Designing a Minibinder for a Janthinobacterium DUF2188 Protein

The target is a DUF2188 domain-containing protein from Janthinobacterium, and the sequence used may be a single domain of it.

Target sequence: MEEVILQIWKTASGQWAGRILRGDVEGGRVAGCTSKDDVEHQALEAGIEFDRIEMLGSMPPVQG

The binder is a helical miniprotein of 92 residues.

Starting sequence: HKSLKEIMLELVSLAKTEEDKELIQEVFAAFDFNVKYGNFEQYKKNIKNMADLFKKPKVRKLLKEMIKLLKKNGGDQKEEIDFMEKVLKENQ

The two are predicted to dock like this:
């Protein structure tokens, strides 16, 4: 069973964003959140079960 | 048919600065429906939170280019295109 991580960062525009990472495969992304707690809340409302949260210093590149 | 993600990656490959690459990816994340999971009220709220971004001329040009490329796909992404056009209209 792959570990599922919610990664969260603050964007250059001043909002909060995140992505779901399943192992080393990127799932979807969210942007325009008001806080790191808001990112987590929106993921939970979407029914995403993640194992832990990681705070990133900057936006990770989208994986192709 | 190219997905929005594929269009975004193509635009990133053509970008000349790291700042532009990050901007393209940030705009993509605003419209990545998979993350929204059908919760349109949160999606609308997130877009409103980003209103200052969508008023910037560079971002508006980027969004118009994304729409143009989506339209070349033969029309199966009408809802995505309509939403992006609405964002442009509402943030002039």
């Amino acid at each position: 069973m792959e570990e599922v991580i919610l990664q969260i960062w603050k964007t250059a525009s001043g909002q909060w964003a995140g992505r779901i990472l399943r192992g080393d495969v990127e799932g979807g992304r969210v942007a325009g959140c008001t806080s790191k707690d808001d990112v987590e809340h929106q993921a939970l409302e979407a029914g995403i079960e993640f194992d832990r949260i990681e705070m990133l210093g900057s936006m990770p590149p989208v994986q192709g | 048919h190219k997905s929005l993600k594929e269009i975004m990656l193509e635009l990133v490959s053509l970008a000349k600065t790291e700042e532009d690459k990050e901007l393209i990816q940030e705009v993509f994340a605003a419209f990545d429906f998979n993350v929204k999971y059908g919760n349109f009220e949160q999606y609308k709220k997130n877009i409103k939170n980003m209103a200052d971004l969508f008023k910037k001329p560079k971002v508006r040009k980027l969004l118009k280019e994304m729409i143009k490329l989506l339209k070349k796909n033969g029309g199966d992404q009408k809802e995505e295109i309509d939403f992006m056009e609405k964002v442009l209209k509402e943030n002039q």

The site spans target strands carrying T11, Q15 and R29 to G32, a helix carrying Q42, E45 and A46, and loops that include S13, I48, M59 and V62. The binder's first helix lies near target V62, its second runs across the strands to A46 and I48, and its third meets A31 and G32.

All structures and binding effects here are computed, and none comes from experiment. Each variant is made from the best design so far, called the template, and compared with it. Substitutions always refer to binder positions.

The first variant changes Q to E at position 25, N to G at position 46 and M to A at position 50. Its predicted affinity sinks far below the template's. In the template, binder Q25 hydrogen-bonds to the backbone of target V62, N46 bonds to target Q42 and the A31 backbone, and M50 covers target A31 and G32. The variant finds no reliable placement. Trimming two side chains plausibly strips this patch of its cover, though the three effects cannot be separated.

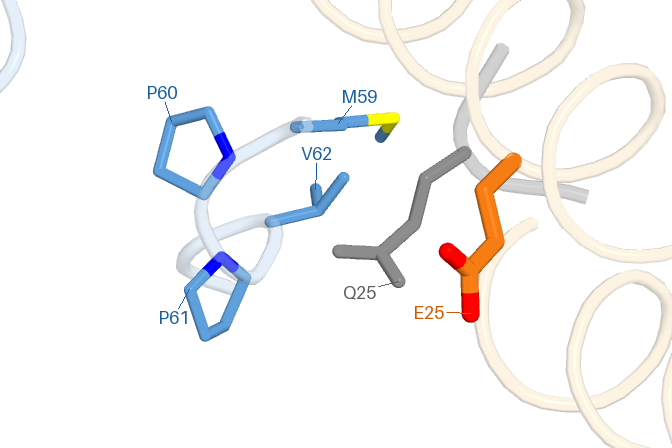
Q to E at position 25 near target M59, P60, P61 and V62, with the old side chain gray, the new one orange and target residues blue. Each close-up shows one of several predicted models, with close polar atoms joined by dashes; the discussion ignores those that don't recur across predictions.

Changing G to F at position 74 gives a variant predicted to bind better, and it becomes the template. Neither residue of this binder loop holds a lasting contact with the target. Elsewhere, binder L53 settles against target S13, while L9 and Q25 leave target V62. The benefit seems indirect, and the contacts do not establish its cause.

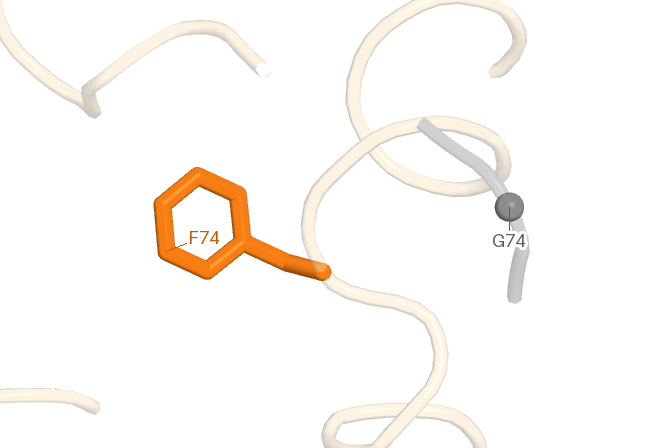
G to F at position 74, with the old binder overlaid on the new pose and no target residue near enough to draw.

Following A to Y at position 29, the binder is expected to bind more tightly, and the substitution is kept. Both side chains rest on target R29, but an aromatic ring offers arginine a much broader surface than a methyl group does, a likely source of the gain. Binder L23 also comes against target A12 and S13, and E26 adds a hydrogen bond to the S13 backbone.

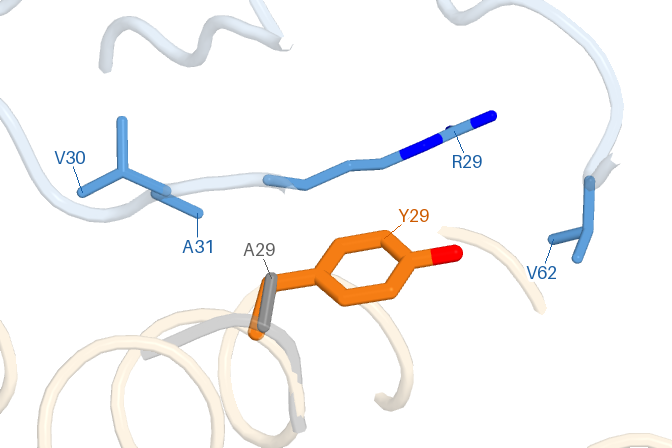
A to Y at position 29, with target R29, V30, A31 and V62.

The next variant changes K to E at position 5, Y to H at position 37 and N to K at position 39. Its computed affinity stays level, so the template stands. Binder position 5 loses its hydrogen bond to the backbone of target Q63, while H37 covers target A46 and I48 as tyrosine did. Binder K39 newly reaches target A46 and the E45 backbone. These changes may offset one another, or each may matter little.

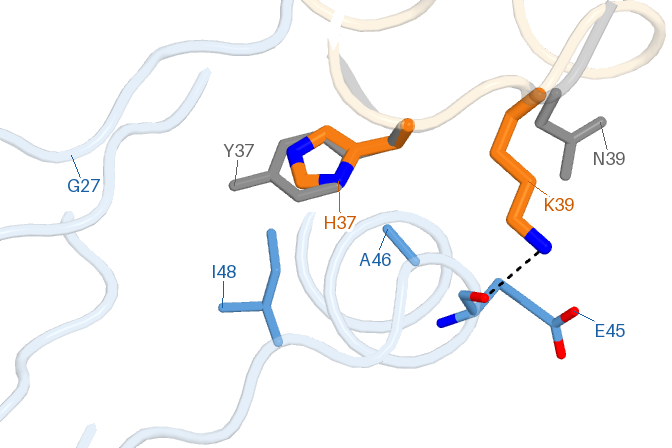
Y to H at position 37 and N to K at position 39, with target G27, E45, A46 and I48.

A variant with E to K at position 19, L to S at position 53 and D to S at position 76 binds about equally in the prediction and is not kept. Binder K19 gains contact with target A12, the short S53 only grazes target S13, and position 76 stays out of the interface. Binder L23 leaves target A12 and S13, while Y29 gains a hydrogen bond to target R29, suggesting an exchange of comparable contacts.

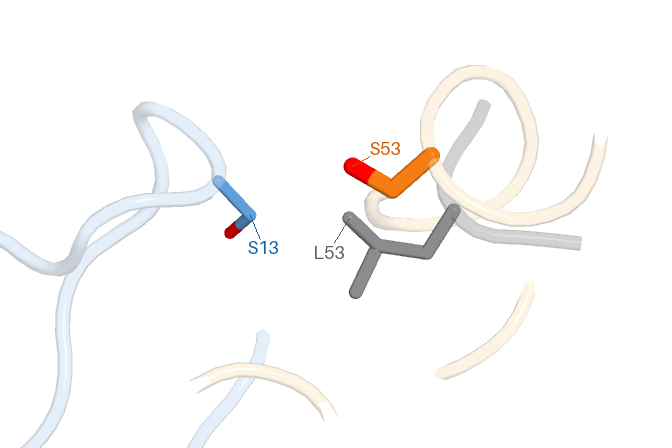
L to S at position 53, beside target S13.

Following Q to E at position 42, N to Q at position 46 and G to K at position 75, the binder is expected to bind far less tightly. Binder E42 gains a hydrogen bond to target Q42, and position 75 makes no lasting contact. Binder Q46 still touches target G32 but loses asparagine's bonds to target Q42 and the A31 backbone. Glutamine carries the same amide one carbon farther out, so a mismatch in reach is a plausible contributor.

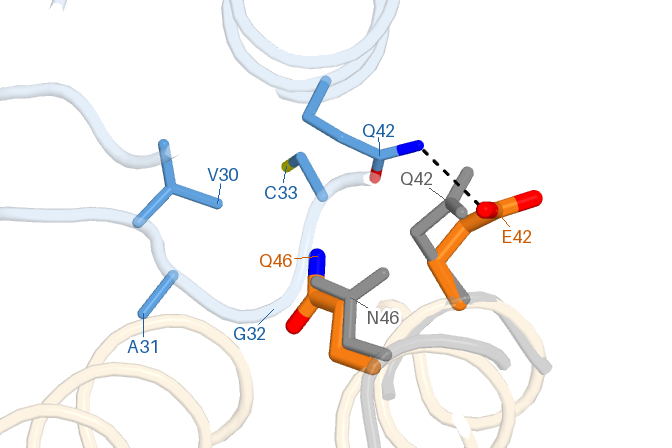
N to Q at position 46 and Q to E at position 42, with target V30 to C33 and Q42.

With Y to R at position 37, predicted affinity remains level and the template is unchanged. Tyrosine lies on target A46 and I48, whereas arginine only brushes them. Together with the histidine variant, this suggests that close packing here contributes little.

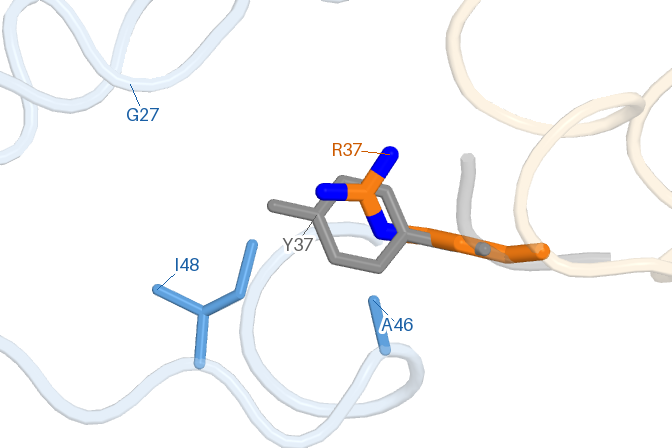
Y to R at position 37, with target G27, A46 and I48.

Changing E to V at position 22, L to K at position 23 and F to V at position 33 gives a variant predicted to bind far worse. In the template, binder E22 touches target A12 and M59, L23 covers A12 and S13, and F33 spans V30, A46 and I48. No dependable complex emerges. Valine may be too short to span that nonpolar patch, and lysine may replace leucine poorly, but neither is tested alone.

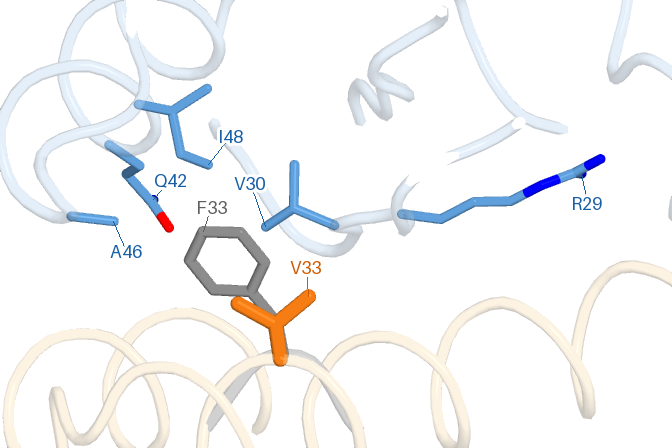
F to V at position 33, overlaid on the template's pose, with target R29, V30, Q42, A46 and I48.

Following E to K at position 19 alone, the binder is expected to bind as tightly as the template, which is retained. Glutamate has no lasting target contact and lysine just skims target A12, consistent with a peripheral position that accepts either charge.

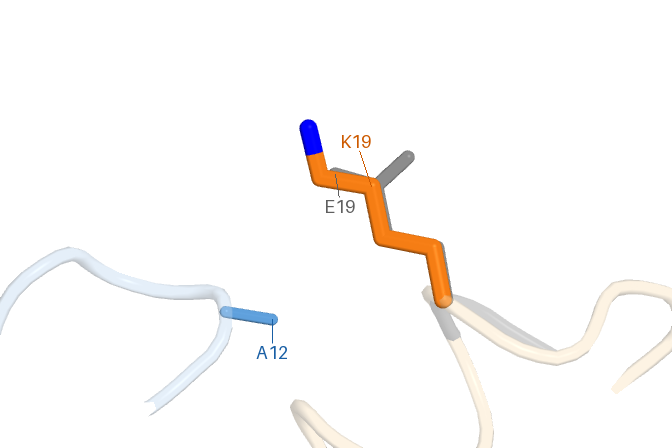
E to K at position 19, near target A12.

Another variant changes E to K at position 22, L to R at position 23 and E to S at position 26. Its modelled affinity falls far below the template's, and its placement becomes uncertain. Binder E26 had hydrogen-bonded to target T11 and S13, which the shorter serine may fail to reach. Long, positive side chains also replace both neighbors that rested on target A12, so the cause may be shared.

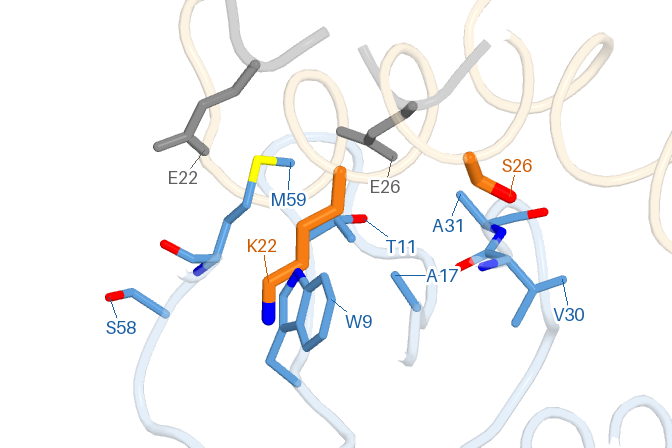
E to S at position 26 and E to K at position 22, overlaid on the template's pose, with target residues including T11, A31 and M59.

The variant with K to H at position 5, E to D at position 22 and E to Q at position 26 is predicted to bind worse. Binder H5 loses the bond to the target Q63 backbone. Binder Q26 still lies on target T11 but no longer hydrogen-bonds to T11 or S13, while D22 picks up bonds to S13. A carboxylate accepts hydroxyl hydrogen bonds well, and D22 may only partly replace the one at position 26.

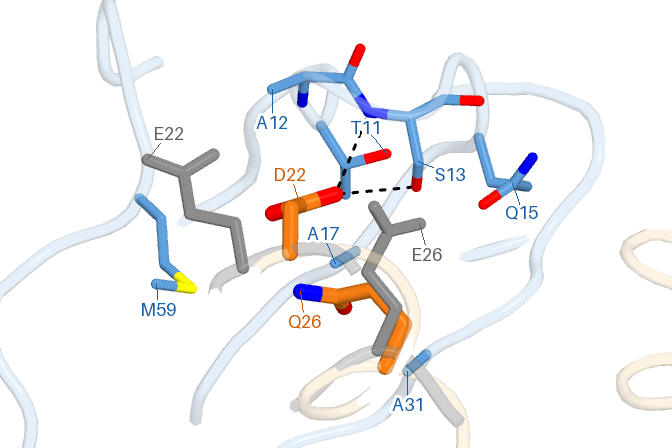
E to Q at position 26 and E to D at position 22, with target residues including T11, A12, S13 and M59.

Following F to L at position 33, K to R at position 36 and L to R at position 53, the binder is expected to bind far less tightly. Binder L33 keeps target V30 but loses A46 and I48. Binder R36 preserves the bond to the target G27 backbone, and R53 adds bonds to target S13 and Q15, while L23 and E26 lose contacts nearby. The new polar bonds apparently cannot offset these losses, and the smaller residue at position 33 is again a suspect.

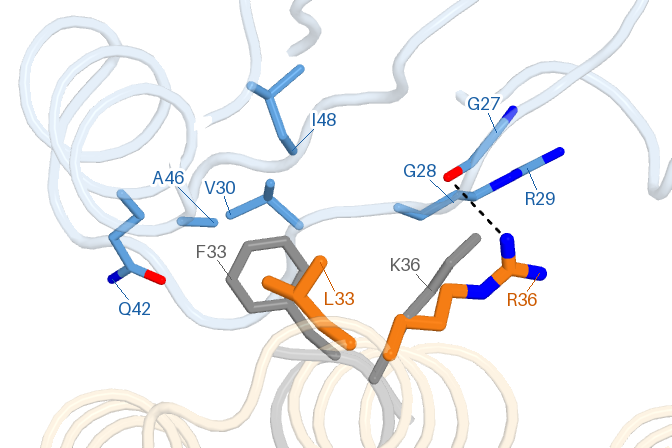
F to L at position 33 and K to R at position 36, with target residues including G27, V30, A46 and I48.

With L to N at position 53, computed affinity stays level, and the substitution is not kept. Leucine rests on target S13, whereas asparagine lightly touches S13 and Q15. As with serine here, binder L23 loses its contacts and Y29 gains a bond to target R29. Small polar residues thus seem acceptable.

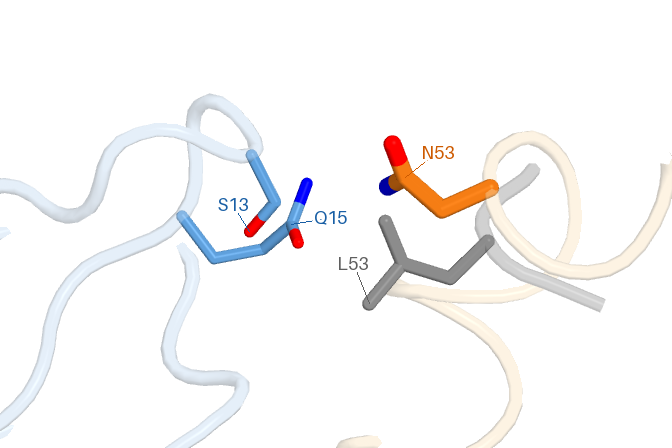
L to N at position 53, with target S13 and Q15.

Changing E to K at position 19, D to Q at position 20 and Y to E at position 29 yields a variant predicted to bind far worse, with no trustworthy placement. Of these binder positions, only 29 had a lasting contact, with target R29. Since K19 alone is neutral, loss of the ring is the likeliest cause, even though glutamate could in principle pair with arginine.

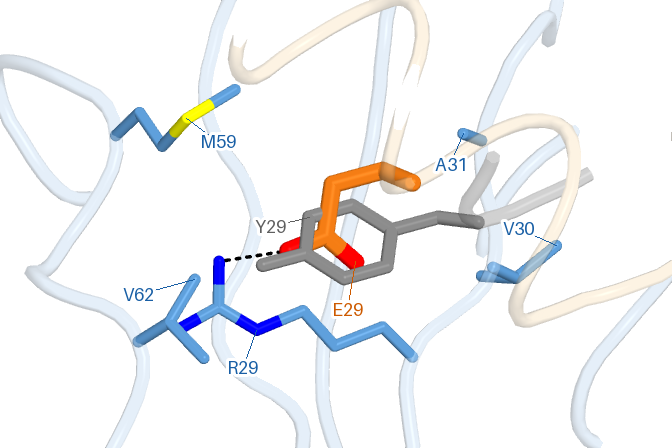
Y to E at position 29, with target R29, V30, A31, M59 and V62.

Following E to K at position 19, N to G at position 34 and N to Y at position 73, the binder is expected to bind more tightly, and all three enter the template. Binder K19 only skims target A12, and positions 34 and 73 have no lasting target contact before or after. The neutral result for K19 alone points to the other two or to the combination, but the contacts offer no explanation.

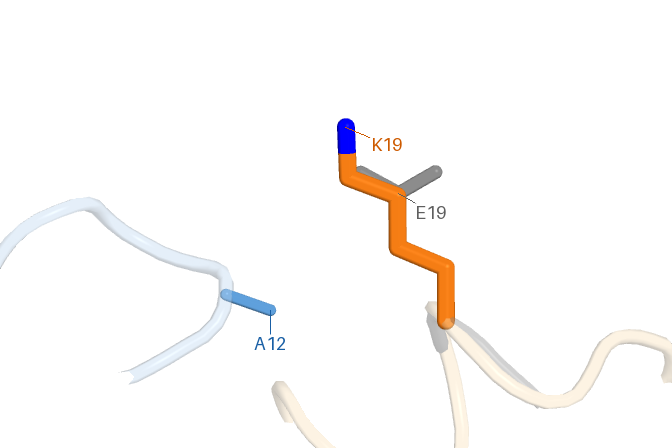
E to K at position 19, beside target A12.

The next variant changes M to Y at position 8, Y to E at position 29 and Q to S at position 42. Its predicted affinity drops far below the template's, and no settled complex forms. Binder M8 had rested on target V62, Y29 on target R29 and M59, and Q42 on the target's own Q42. Glutamate at position 29 again accompanies a large loss, supporting a role for the ring without isolating it.

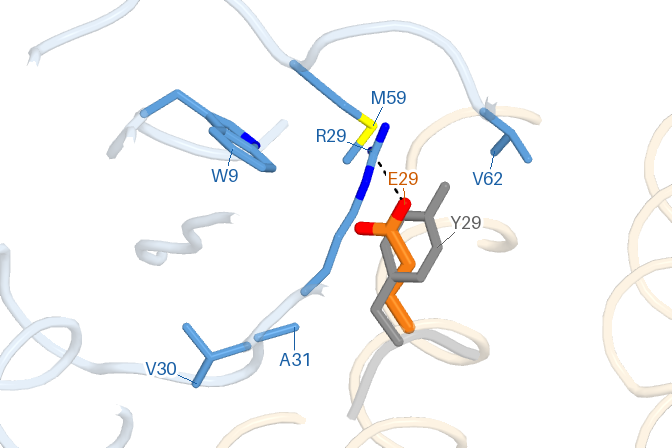
Y to E at position 29, with target residues including R29, M59 and V62.

The variant with L to Q at position 23 binds far worse in the prediction and lacks a reliable placement. Leucine had covered target A12 and S13, and this lone substitution suggests that a polar amide is a poor replacement. Because the same contacts lapse harmlessly in the serine and asparagine variants at position 53, leucine may also support the binder's own structure.

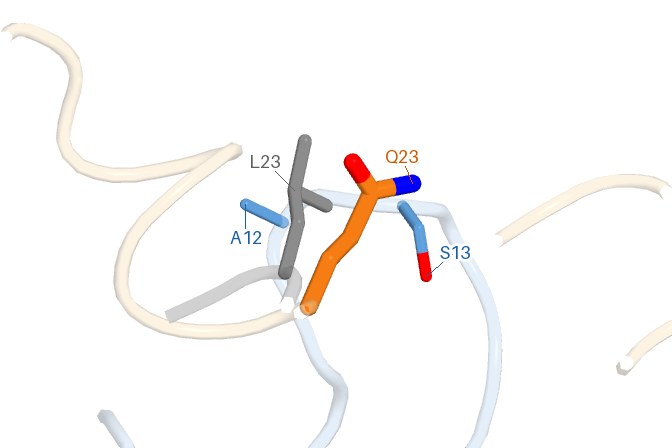
L to Q at position 23, with target A12 and S13.

Following E to K at position 26, A to G at position 30 and N to E at position 46, the binder is expected to bind far less tightly. Binder E26 had bonded to target T11, A12 and S13, N46 had bonded to target A31 and Q42, and A30 had grazed A31. The variant cannot be placed with confidence. Lysine cannot accept hydrogen bonds as glutamate does, glutamate lacks asparagine's donor group, and glycine can loosen a helix, so all three may contribute.

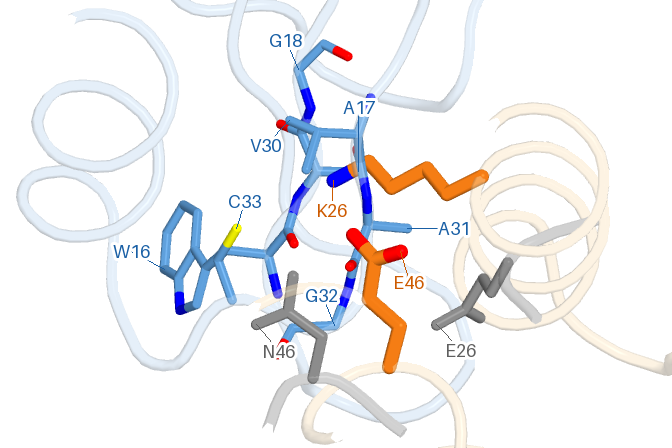
E to K at position 26 and N to E at position 46, overlaid on the template's pose, with target residues including V30 to C33.

With Q to A at position 25, K to V at position 58 and L to F at position 63, modelled affinity sinks below the template's. Binder Q25 had rested on target M59, whereas alanine only brushes V62, and binder K5 loses its bond to the target Q63 backbone. A looser hold on this end of the target may be responsible, although positions 58 and 63, both outside the interface, could act through the binder's fold.

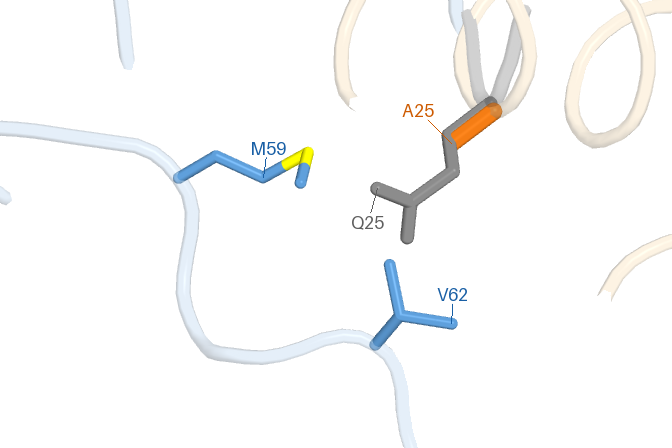
Q to A at position 25, with target M59 and V62.

The best design overall carries E to K at position 19, A to Y at position 29, N to G at position 34, N to Y at position 73 and G to F at position 74. It is predicted to bind far better than the starting design, with a confidently modelled interface.

Final sequence: HKSLKEIMLELVSLAKTEKDKELIQEVFYAFDFGVKYGNFEQYKKNIKNMADLFKKPKVRKLLKEMIKLLKKYFGDQKEEIDFMEKVLKENQ

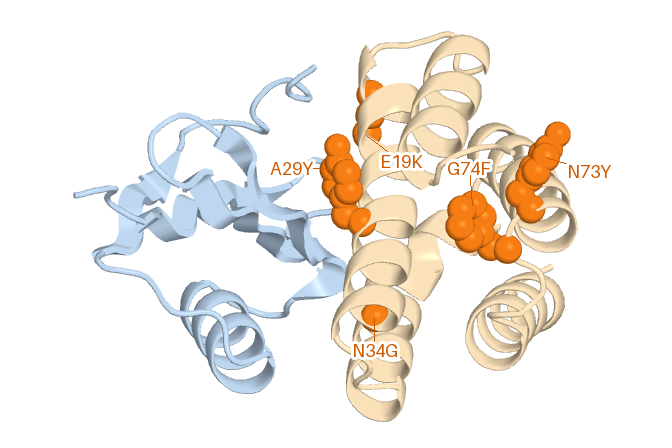
The final complex, with the target pale blue, the binder pale orange and side chains that differ from the start as orange spheres.

For this target, the predictions favor an interface carried by the binder's second helix and supported by its third. Single substitutions give the clearest evidence: tyrosine at position 29 against target R29, and leucine at position 23 against target A12 and S13. Combined substitutions suggest keeping glutamate at 26 for target T11 and S13, a large aromatic residue at 33 for V30, A46 and I48, asparagine at 46 for Q42 and the A31 backbone, and perhaps glutamine at 25 for M59.

Binder positions 19, 37 and 53 tolerate some variety, and phenylalanine at 74 is favored despite lying outside the interface. The predictions argue against polar or charged residues at 23, glutamate at 29, smaller side chains at 33, and replacing the hydrogen-bonding residues at 26 and 46, even with close chemical relatives.